The target is a DUF6457 domain-containing protein from Actinomycetaceae.

Target sequence, possibly one domain of the protein: MAANNKKDDPEKMAQMHRWLTDVREQLQLEDNPLETVESELLSLIGTVAHGPSRPGAPLTAFLTGYACGQGADAKEIISQLQDLAENWQA

Starting minibinder sequence: MSKKKQKKILKILIKIFEKGNDQILIAGGLFAFLMMYAAANGLTPEQAKKAFKLFAEYVKKVVKQTDDPNNDEVMKLAEELEKTLDAPN

The predicted pose of the binder on its target:
């Protein structure tokens, strides 16, 4: 399985990050809430998309963002959802 | 932004997530996270509209840079999103 043309492509990731900077500026966010959790969130998106539901993957990220905007610990929530998604397939 | 318009935008986004490639899916997830994180701070309809336009522009850019089988449909969905965002409430 030759799978190095996804999120691991450095130029595609750089393009996405430049665009996300524009998004953060448009939303007037003072800091980057993804800064410490992007890798975990990308992993969760992939697990949900390949397992339970492809369109559910961004919706899962949506719910995580809502919880974190209310003050929840982003890494803890992402880790719990990752375990749930992985075990659901098993 | 009216509830009818919000529902139409969501339906278009779900179709983009279903048909778009992995690059679009990943960006969509990170975008959705940022949008909802920002919503806790009082996101205005105008801010939301402009942010969704940035997503539509990103989707179109990816479609032009790739050769995925659903690209024609995804391009039309991105254009439909832009039209919906520009339409009167």
């Amino acid at each position: 399985m030759a799978a190095n043309n996804k999120k691991d492509d450095p130029e595609k990731m750089a393009q996405m990050h430049r665009w996300l900077t524009d998004v953060r500026e448009q939303l007037q966010l003072e800091d980057n809430p993804l800064e410490t959790v992007e890798s975990e969130l990308l992993s969760l998106i992939g697990t949900v998309a390949h397992g339970p539901s492809r369109p559910g993957a961004p919706l899962t990220a949506f719910l995580t963002g809502y919880a974190c905007g209310q003050g929840a610990d982003a890494k803890e929530i992402i880790s719990q959802l990752q375990d749930l998604a992985e075990n659901w397939q098993a | 932004m009216s509830k009818k318009k919000q529902k139409k935008i969501l339906k278009i986004l779900i179709k983009i997530f279903e048909k778009g490639n992995d690059q679009i899916l990943i960006a969509g997830g990170l975008f959705a996270f940022l949008m909802m994180y920002a919503a806790a701070n009082g996101l205005t309809p105008e801010q939301a509209k402009k942010a969704f336009k940035l997503f539509a522009e990103y989707v179109k850019k990816v479609v032009k840079q790739t050769d995925d089988p659903n690209n024609d449909e995804v391009m039309k969905l991105a254009e439909e999103l832009e039209k919906t965002l520009d339409a009167p409430n």

All structures and binding effects described here are predicted by computation rather than measured in a laboratory.

What does Gly28Ala, in the binder's second helix, do to the starting design? It is predicted to improve binding. Glycine only grazes the target's Pro58, whereas alanine rests its methyl group against that residue. The gain probably comes from filling a small nonpolar gap, and alanine's greater preference for helices may also help. This mutant becomes the baseline, the design on which substitutions are made and judged until a better one replaces it.

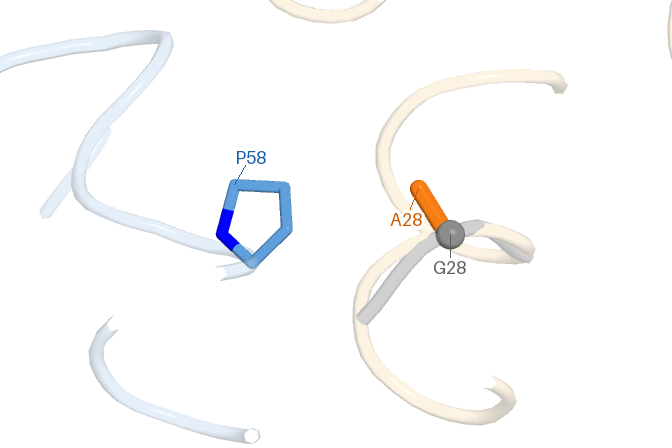
Gly28Ala is shown beside target Pro58, with the old side chain in gray, the new one in orange and the target in blue. Each close-up shows one of several predicted models, with close polar atoms joined by dashes; the discussion ignores those that don't recur across predictions.

How does Tyr37Asn, farther along the same helix, compare? Predicted binding is about the same, so the baseline keeps tyrosine. Its ring lies against the target's Leu29, Pro33, Cys68 and Gly69, of which asparagine reaches only Pro33. Both residues make a backbone hydrogen bond to target Gly65. The contacts do not explain why the lost packing costs so little.

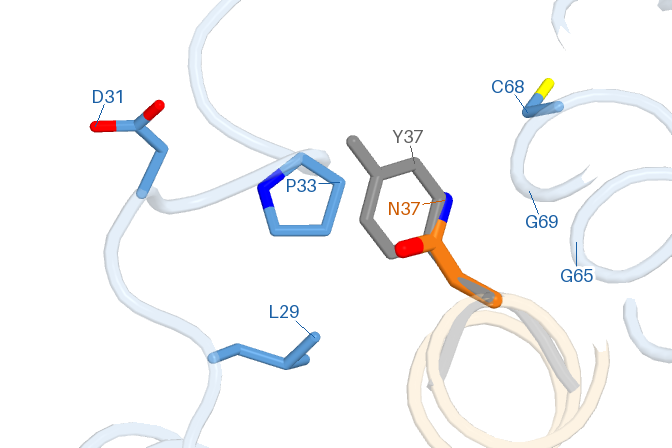
Tyr37Asn is shown with target Leu29, Asp31, Pro33, Gly65, Cys68 and Gly69.

What happens when Ala32Met lengthens a side chain in the middle of the second helix? The substitution is predicted to improve binding. Alanine touches only the target's Phe62, while methionine spans both Phe62 and Pro58. Its flexible, nonpolar chain seems well suited to the surface formed by those rings. Met32 joins Ala28 in the baseline.

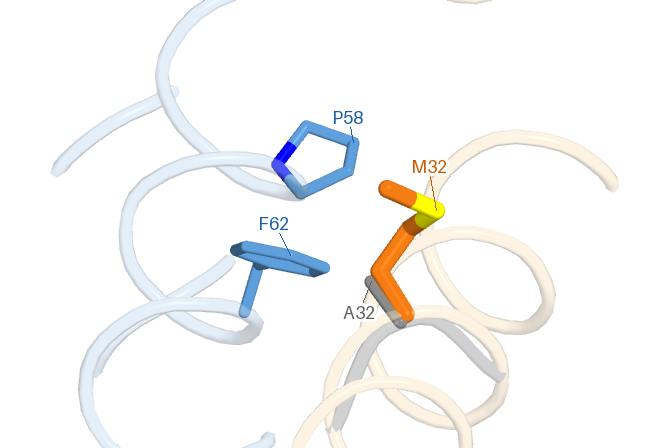
Ala32Met is shown with target Pro58 and Phe62.

One helical turn along, what is the effect of Met36Leu? It is predicted to impair binding and is not kept. Leucine meets the same target residues as methionine, namely Phe62, Gly65 and Tyr66, so the difference may lie in shape. A branched side chain is plausibly harder to accommodate close to the target's helix than a pliable, unbranched one.

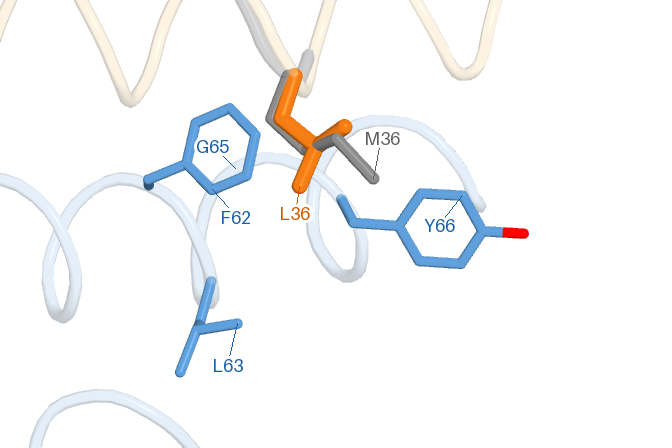
Met36Leu is shown with target Phe62, Leu63, Gly65 and Tyr66.

How does the binder respond to Leu30Pro in its second helix? Predicted binding is essentially unchanged, and the baseline stands. Leucine sits among the target's Met16, Leu20, Leu34, Glu38, Leu41 and Leu42. Proline retains only Leu20 and Leu42, and binder Ile26 loses touch with target Met16. Proline also tends to disrupt helices, so this tolerance is surprising. Hydrogen bonds gained between the backbone of binder Phe17 and Glu18 and target Arg54 might offset some of the loss.

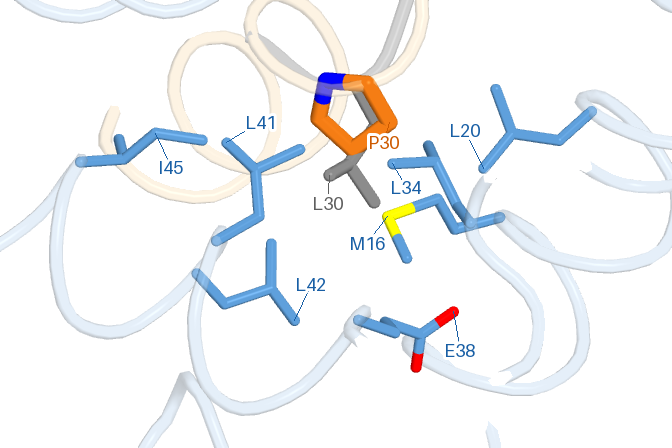
Leu30Pro is shown among target residues including Met16, Leu20, Leu34 and Leu42.

What follows from Phe17Ile in the binder's first helix? It is predicted to impair binding greatly, so phenylalanine stays. In the baseline, the aromatic ring covers the target's Pro55, Pro58 and Leu59. Isoleucine keeps the prolines and adds packing and a backbone hydrogen bond with target Arg54, but no longer reaches Leu59. This nonpolar patch appears to need the reach and broad face of the ring.

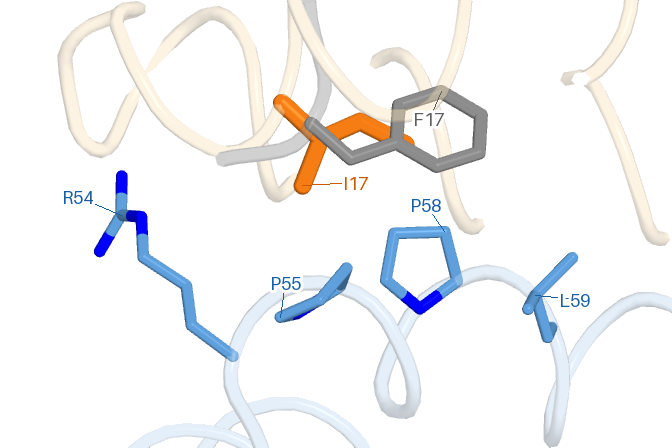
Phe17Ile is shown with target Arg54, Pro55, Pro58 and Leu59.

What does removing a hydroxyl group through Tyr58Phe, in the third helix, do? It leaves predicted binding about level, and tyrosine is retained. Either ring contacts the target's Trp19. Phenylalanine trades target Met16 for Gln15, which also gains a hydrogen bond from binder Gln23. The hydroxyl thus seems dispensable.

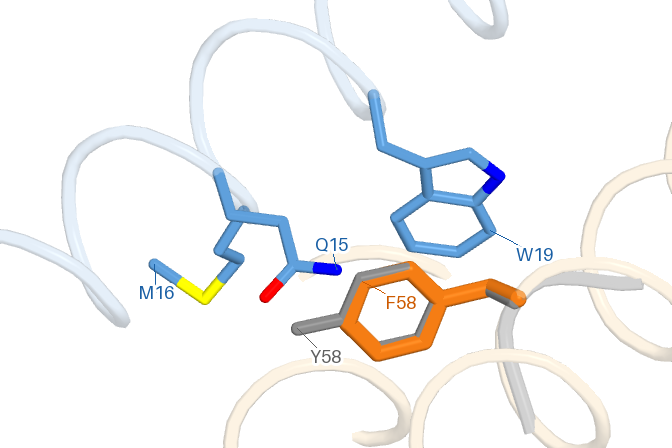
Tyr58Phe is shown with target Gln15, Met16 and Trp19.

How does Leu30Asn, which puts a polar side chain in the second helix, fare? The mutant is predicted to bind about as well as the baseline and is not adopted. Asparagine stays against the target's Met16, Leu20 and Leu34 but gives up Glu38, Leu41 and Leu42. Binder Gln47 also loses its hydrogen bond to target Gln28. An amide in such greasy surroundings would usually carry a cost, and the contacts leave its absence unexplained.

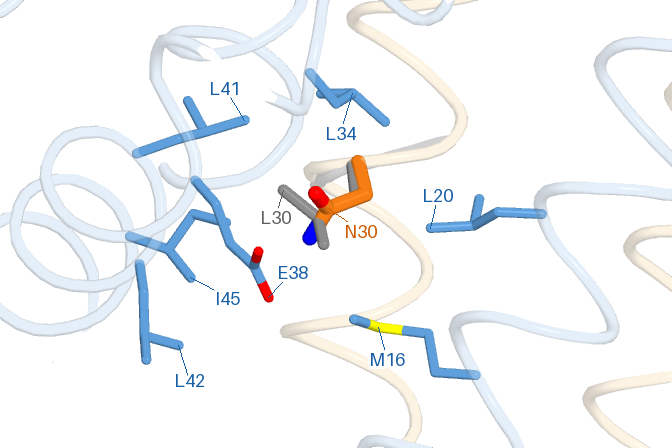
Leu30Asn is shown among target residues including Met16, Leu20, Leu34 and Glu38.

What about an aromatic ring at that position, in Leu30Phe? Predicted binding again holds steady, so leucine remains. Phenylalanine touches the same target residues as leucine: Met16, Leu20, Leu34, Glu38, Leu41 and Leu42. Taken with the proline and asparagine mutants, this suggests that a position can have many neighbors and still be undemanding about its side chain.

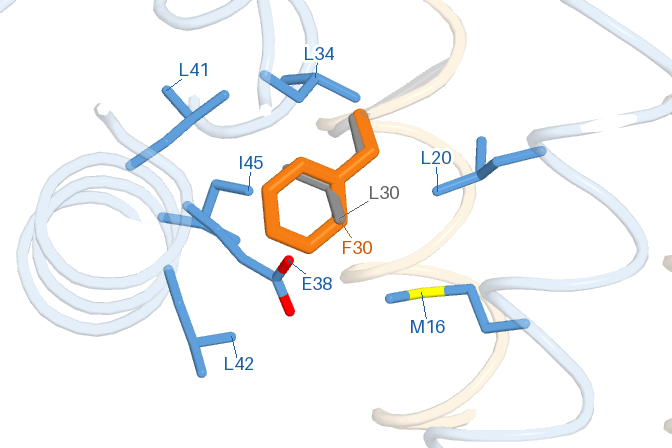
Leu30Phe is shown among target residues including Met16, Leu20, Leu41 and Leu42.

What comes of enlarging the neighboring binder residue with Phe31Trp? The substitution is predicted to impair binding and is dropped. Both rings lie against the target's Trp19 and Val23, but the surroundings shift. Binder Leu34 picks up target Val23 and binder Tyr37 gains a backbone hydrogen bond with target Gly65, while binder Ala51 parts from target Leu27. One possible reading is that the bulkier indole nudges the helices into a poorer fit.

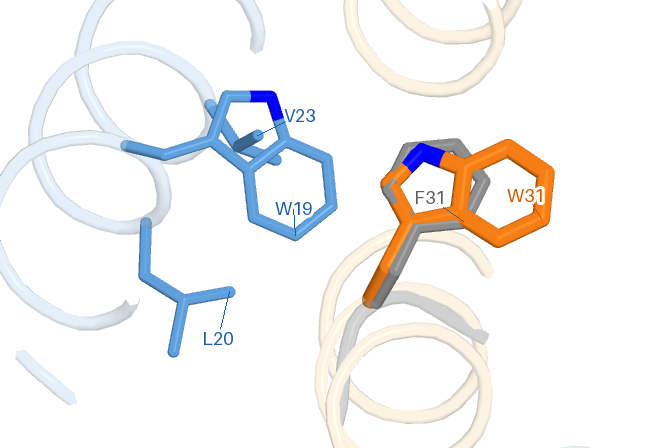
Phe31Trp is shown with target Trp19, Leu20 and Val23.

How does Lys50Thr, which removes a charge from the third helix, affect the design? Predicted binding hardly moves, and the baseline is unaltered. Threonine touches the target's Gln26 just as lysine does, suggesting that this contact needs no positive charge. Elsewhere, hydrogen bonds form from binder Glu18 and Tyr37 to target Arg54 and Asp31, respectively, while binder Gln47 and Ala51 let go of target Gln28 and Leu27.

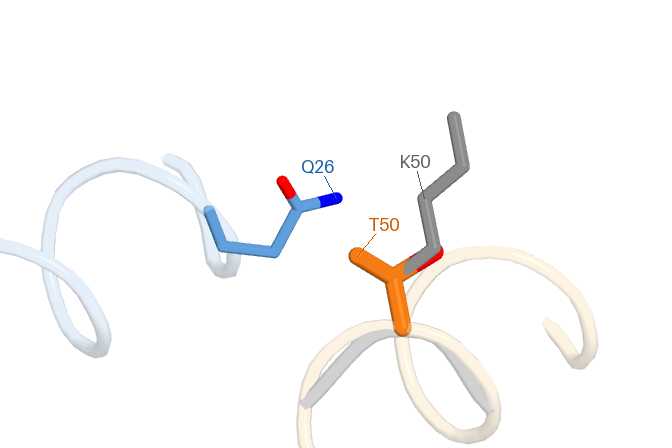
Lys50Thr is shown beside target Gln26.

What is the result of Met32Val in the second helix? It is predicted to impair binding severely, and methionine stays. Valine still meets the target's Pro58 and Phe62 and even adds Ala61, while binder Leu54 gains target Asp22. However, binder Phe17 loses target Leu59, a contact also lost with Phe17Ile. Valine branches next to the backbone and favors helices less than alanine or methionine does, so it may alter how this region sits on the target.

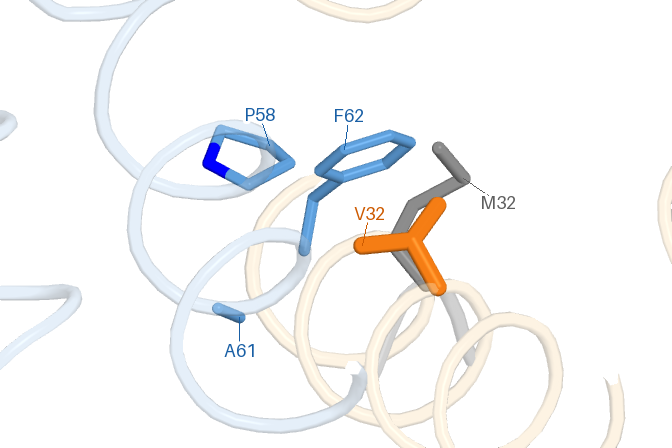
Met32Val is shown with target Pro58, Ala61 and Phe62.

Near the end of the second helix, what does Asn41Ser do? It has no clear effect on predicted binding and is not carried forward. Asparagine only brushes the target's Gly69, and serine makes no lasting contact, so there seems to be little to lose. Binder Ala38 gains target Leu29, while the links from binder Gln47 and Ala51 to target Gln28 and Leu27 disappear.

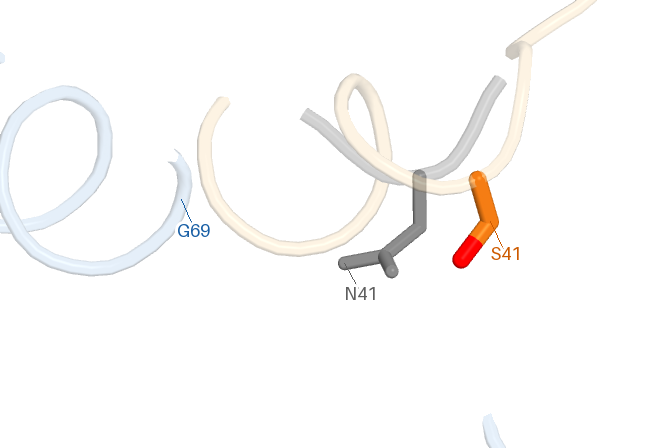
Asn41Ser is shown beside target Gly69.

What happens when Met36Gly removes a side chain from the second helix? It is predicted to improve binding. Methionine presses against the target's Phe62, Gly65 and Tyr66, which glycine merely skims. Meanwhile, binder Ile14 gains target Pro55, and the backbone of binder Phe17 and Glu18 forms hydrogen bonds to target Arg54, although binder Gln47 and Ala51 lose target Gln28 and Leu27. Given the leucine result, a reasonable inference is that bulk here gets in the way, and that removing it lets the first helix settle against the target. Gly36 enters the baseline alongside Ala28 and Met32.

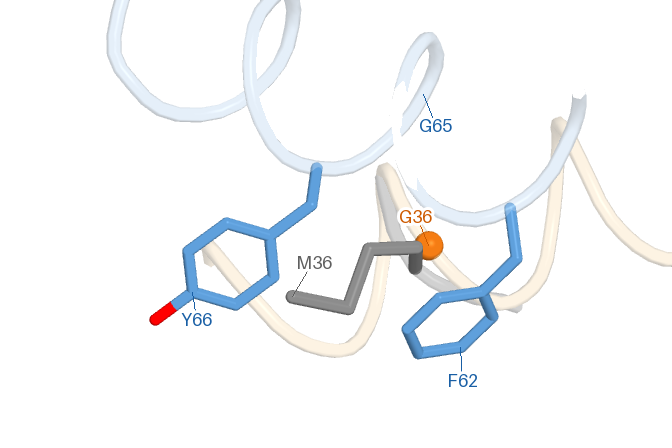
Met36Gly is shown with target Phe62, Gly65 and Tyr66.

On this baseline, how does Phe31Met in the second helix perform? Predicted binding is comparable, and phenylalanine is kept. Methionine holds the target's Trp19 but not Val23. Binder Leu25, Leu34 and Gln47 gain contacts with target Ile45, Leu29 and Gln28, respectively. Binder Phe17 loses target Leu59, so that loss does not always bring a penalty. Position 31 seems to accept a flexible nonpolar chain more readily than a larger ring.

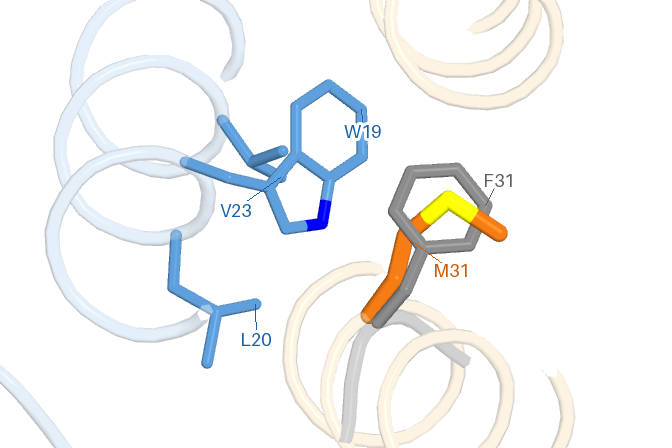
Phe31Met is shown with target Trp19, Leu20 and Val23.

What is the effect of Thr66Glu, in the loop after the third helix? Binding is predicted to stay much the same, so threonine remains. It has no stable partner on the target, whereas glutamate forms a salt bridge with target Lys12. Such a pair at the rim of an interface may yield little because water already solvates both charges well.

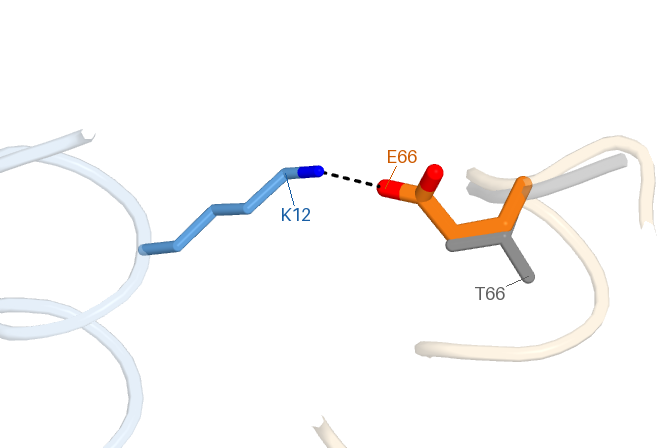
Thr66Glu is shown beside target Lys12.

How does Asn41Lys, near the end of the second helix, compare? It is neutral for predicted binding and is set aside. In this baseline, asparagine donates a hydrogen bond to the backbone of target Gly69, which lysine scarcely touches. Binder Tyr37 gains a hydrogen bond to target Asp31. As with serine, the result suggests that little depends on this side chain.

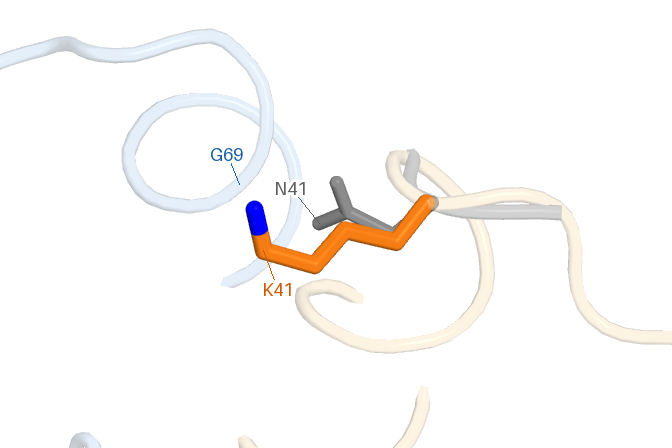
Asn41Lys is shown beside target Gly69.

What does Ala38Ile, a larger nonpolar residue in the second helix, do? Predicted binding is similar, and alanine stays. Isoleucine extends alanine's contact with target Leu27 to Leu29, and binder Gln47 and Ala51 also come to touch Leu27. In exchange, binder Met35 loses target Leu27 and binder Ile26 loses target Leu42. These gains and losses may simply cancel.

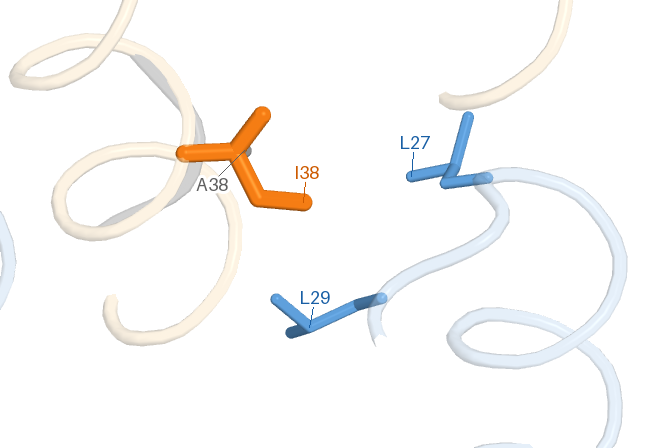
Ala38Ile is shown with target Leu27 and Leu29.

What happens when Tyr58Lys replaces a ring in the third helix with a charged chain? Predicted binding shows little change, and the baseline holds. Lysine keeps the target's Trp19, perhaps through its hydrocarbon stem, but not Met16. Binder Leu25, Leu34 and Gln47 gain target contacts, while binder Ile14, Phe17 and Ile26 give some up. An aromatic ring does not appear necessary here.

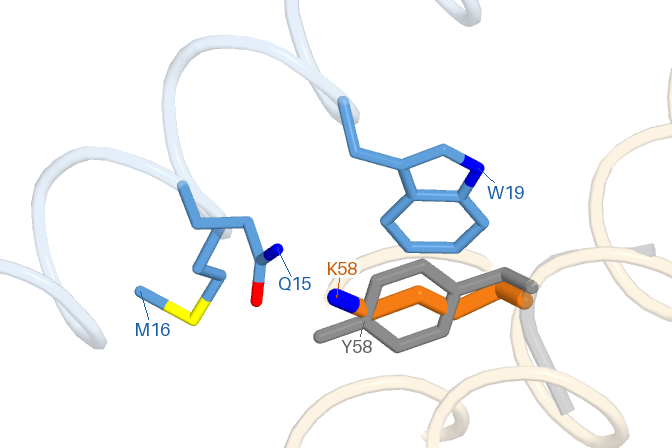
Tyr58Lys is shown with target Gln15, Met16 and Trp19.

The best design overall is Gly28Ala + Ala32Met + Met36Gly. Together these substitutions are predicted to improve binding greatly over the starting design, and the interface is modelled with confidence.

Its sequence is: MSKKKQKKILKILIKIFEKGNDQILIAAGLFMFLMGYAAANGLTPEQAKKAFKLFAEYVKKVVKQTDDPNNDEVMKLAEELEKTLDAPN

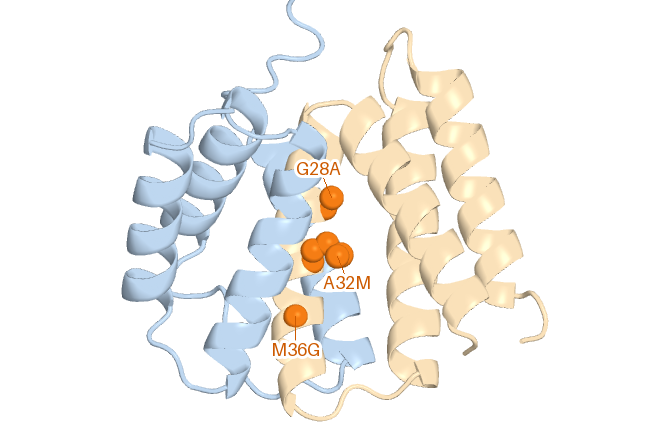
The whole final complex is shown with the target in pale blue, the binder in pale orange, and Gly28Ala + Ala32Met + Met36Gly as orange spheres.

The predictions favor a binder that closely fits the target's nonpolar surface at Pro55, Pro58, Leu59 and Phe62. On the binder, that means phenylalanine at position 17, a small alanine at 28 and a long, unbranched methionine at 32, with glycine at 36 leaving room near target Gly65 and Tyr66. Beside this patch, target Arg54 is held by backbone hydrogen bonds from binder residues 17, 18, 20 and 21 and a salt bridge from binder Asp22, although no mutant isolates their contribution. Against target Trp19, binder position 31 does best with phenylalanine or methionine among the residues tried.

The predictions disfavor isoleucine at binder position 17 and valine at 32 most strongly, followed by leucine at 36 and tryptophan at 31. They are largely indifferent to the substitutions tried at 30, 37, 38, 41, 50, 58 and 66, even those that add packing or a salt bridge. What they reward is suitable side-chain size and shape along the target's stretch from Pro55 to Tyr66.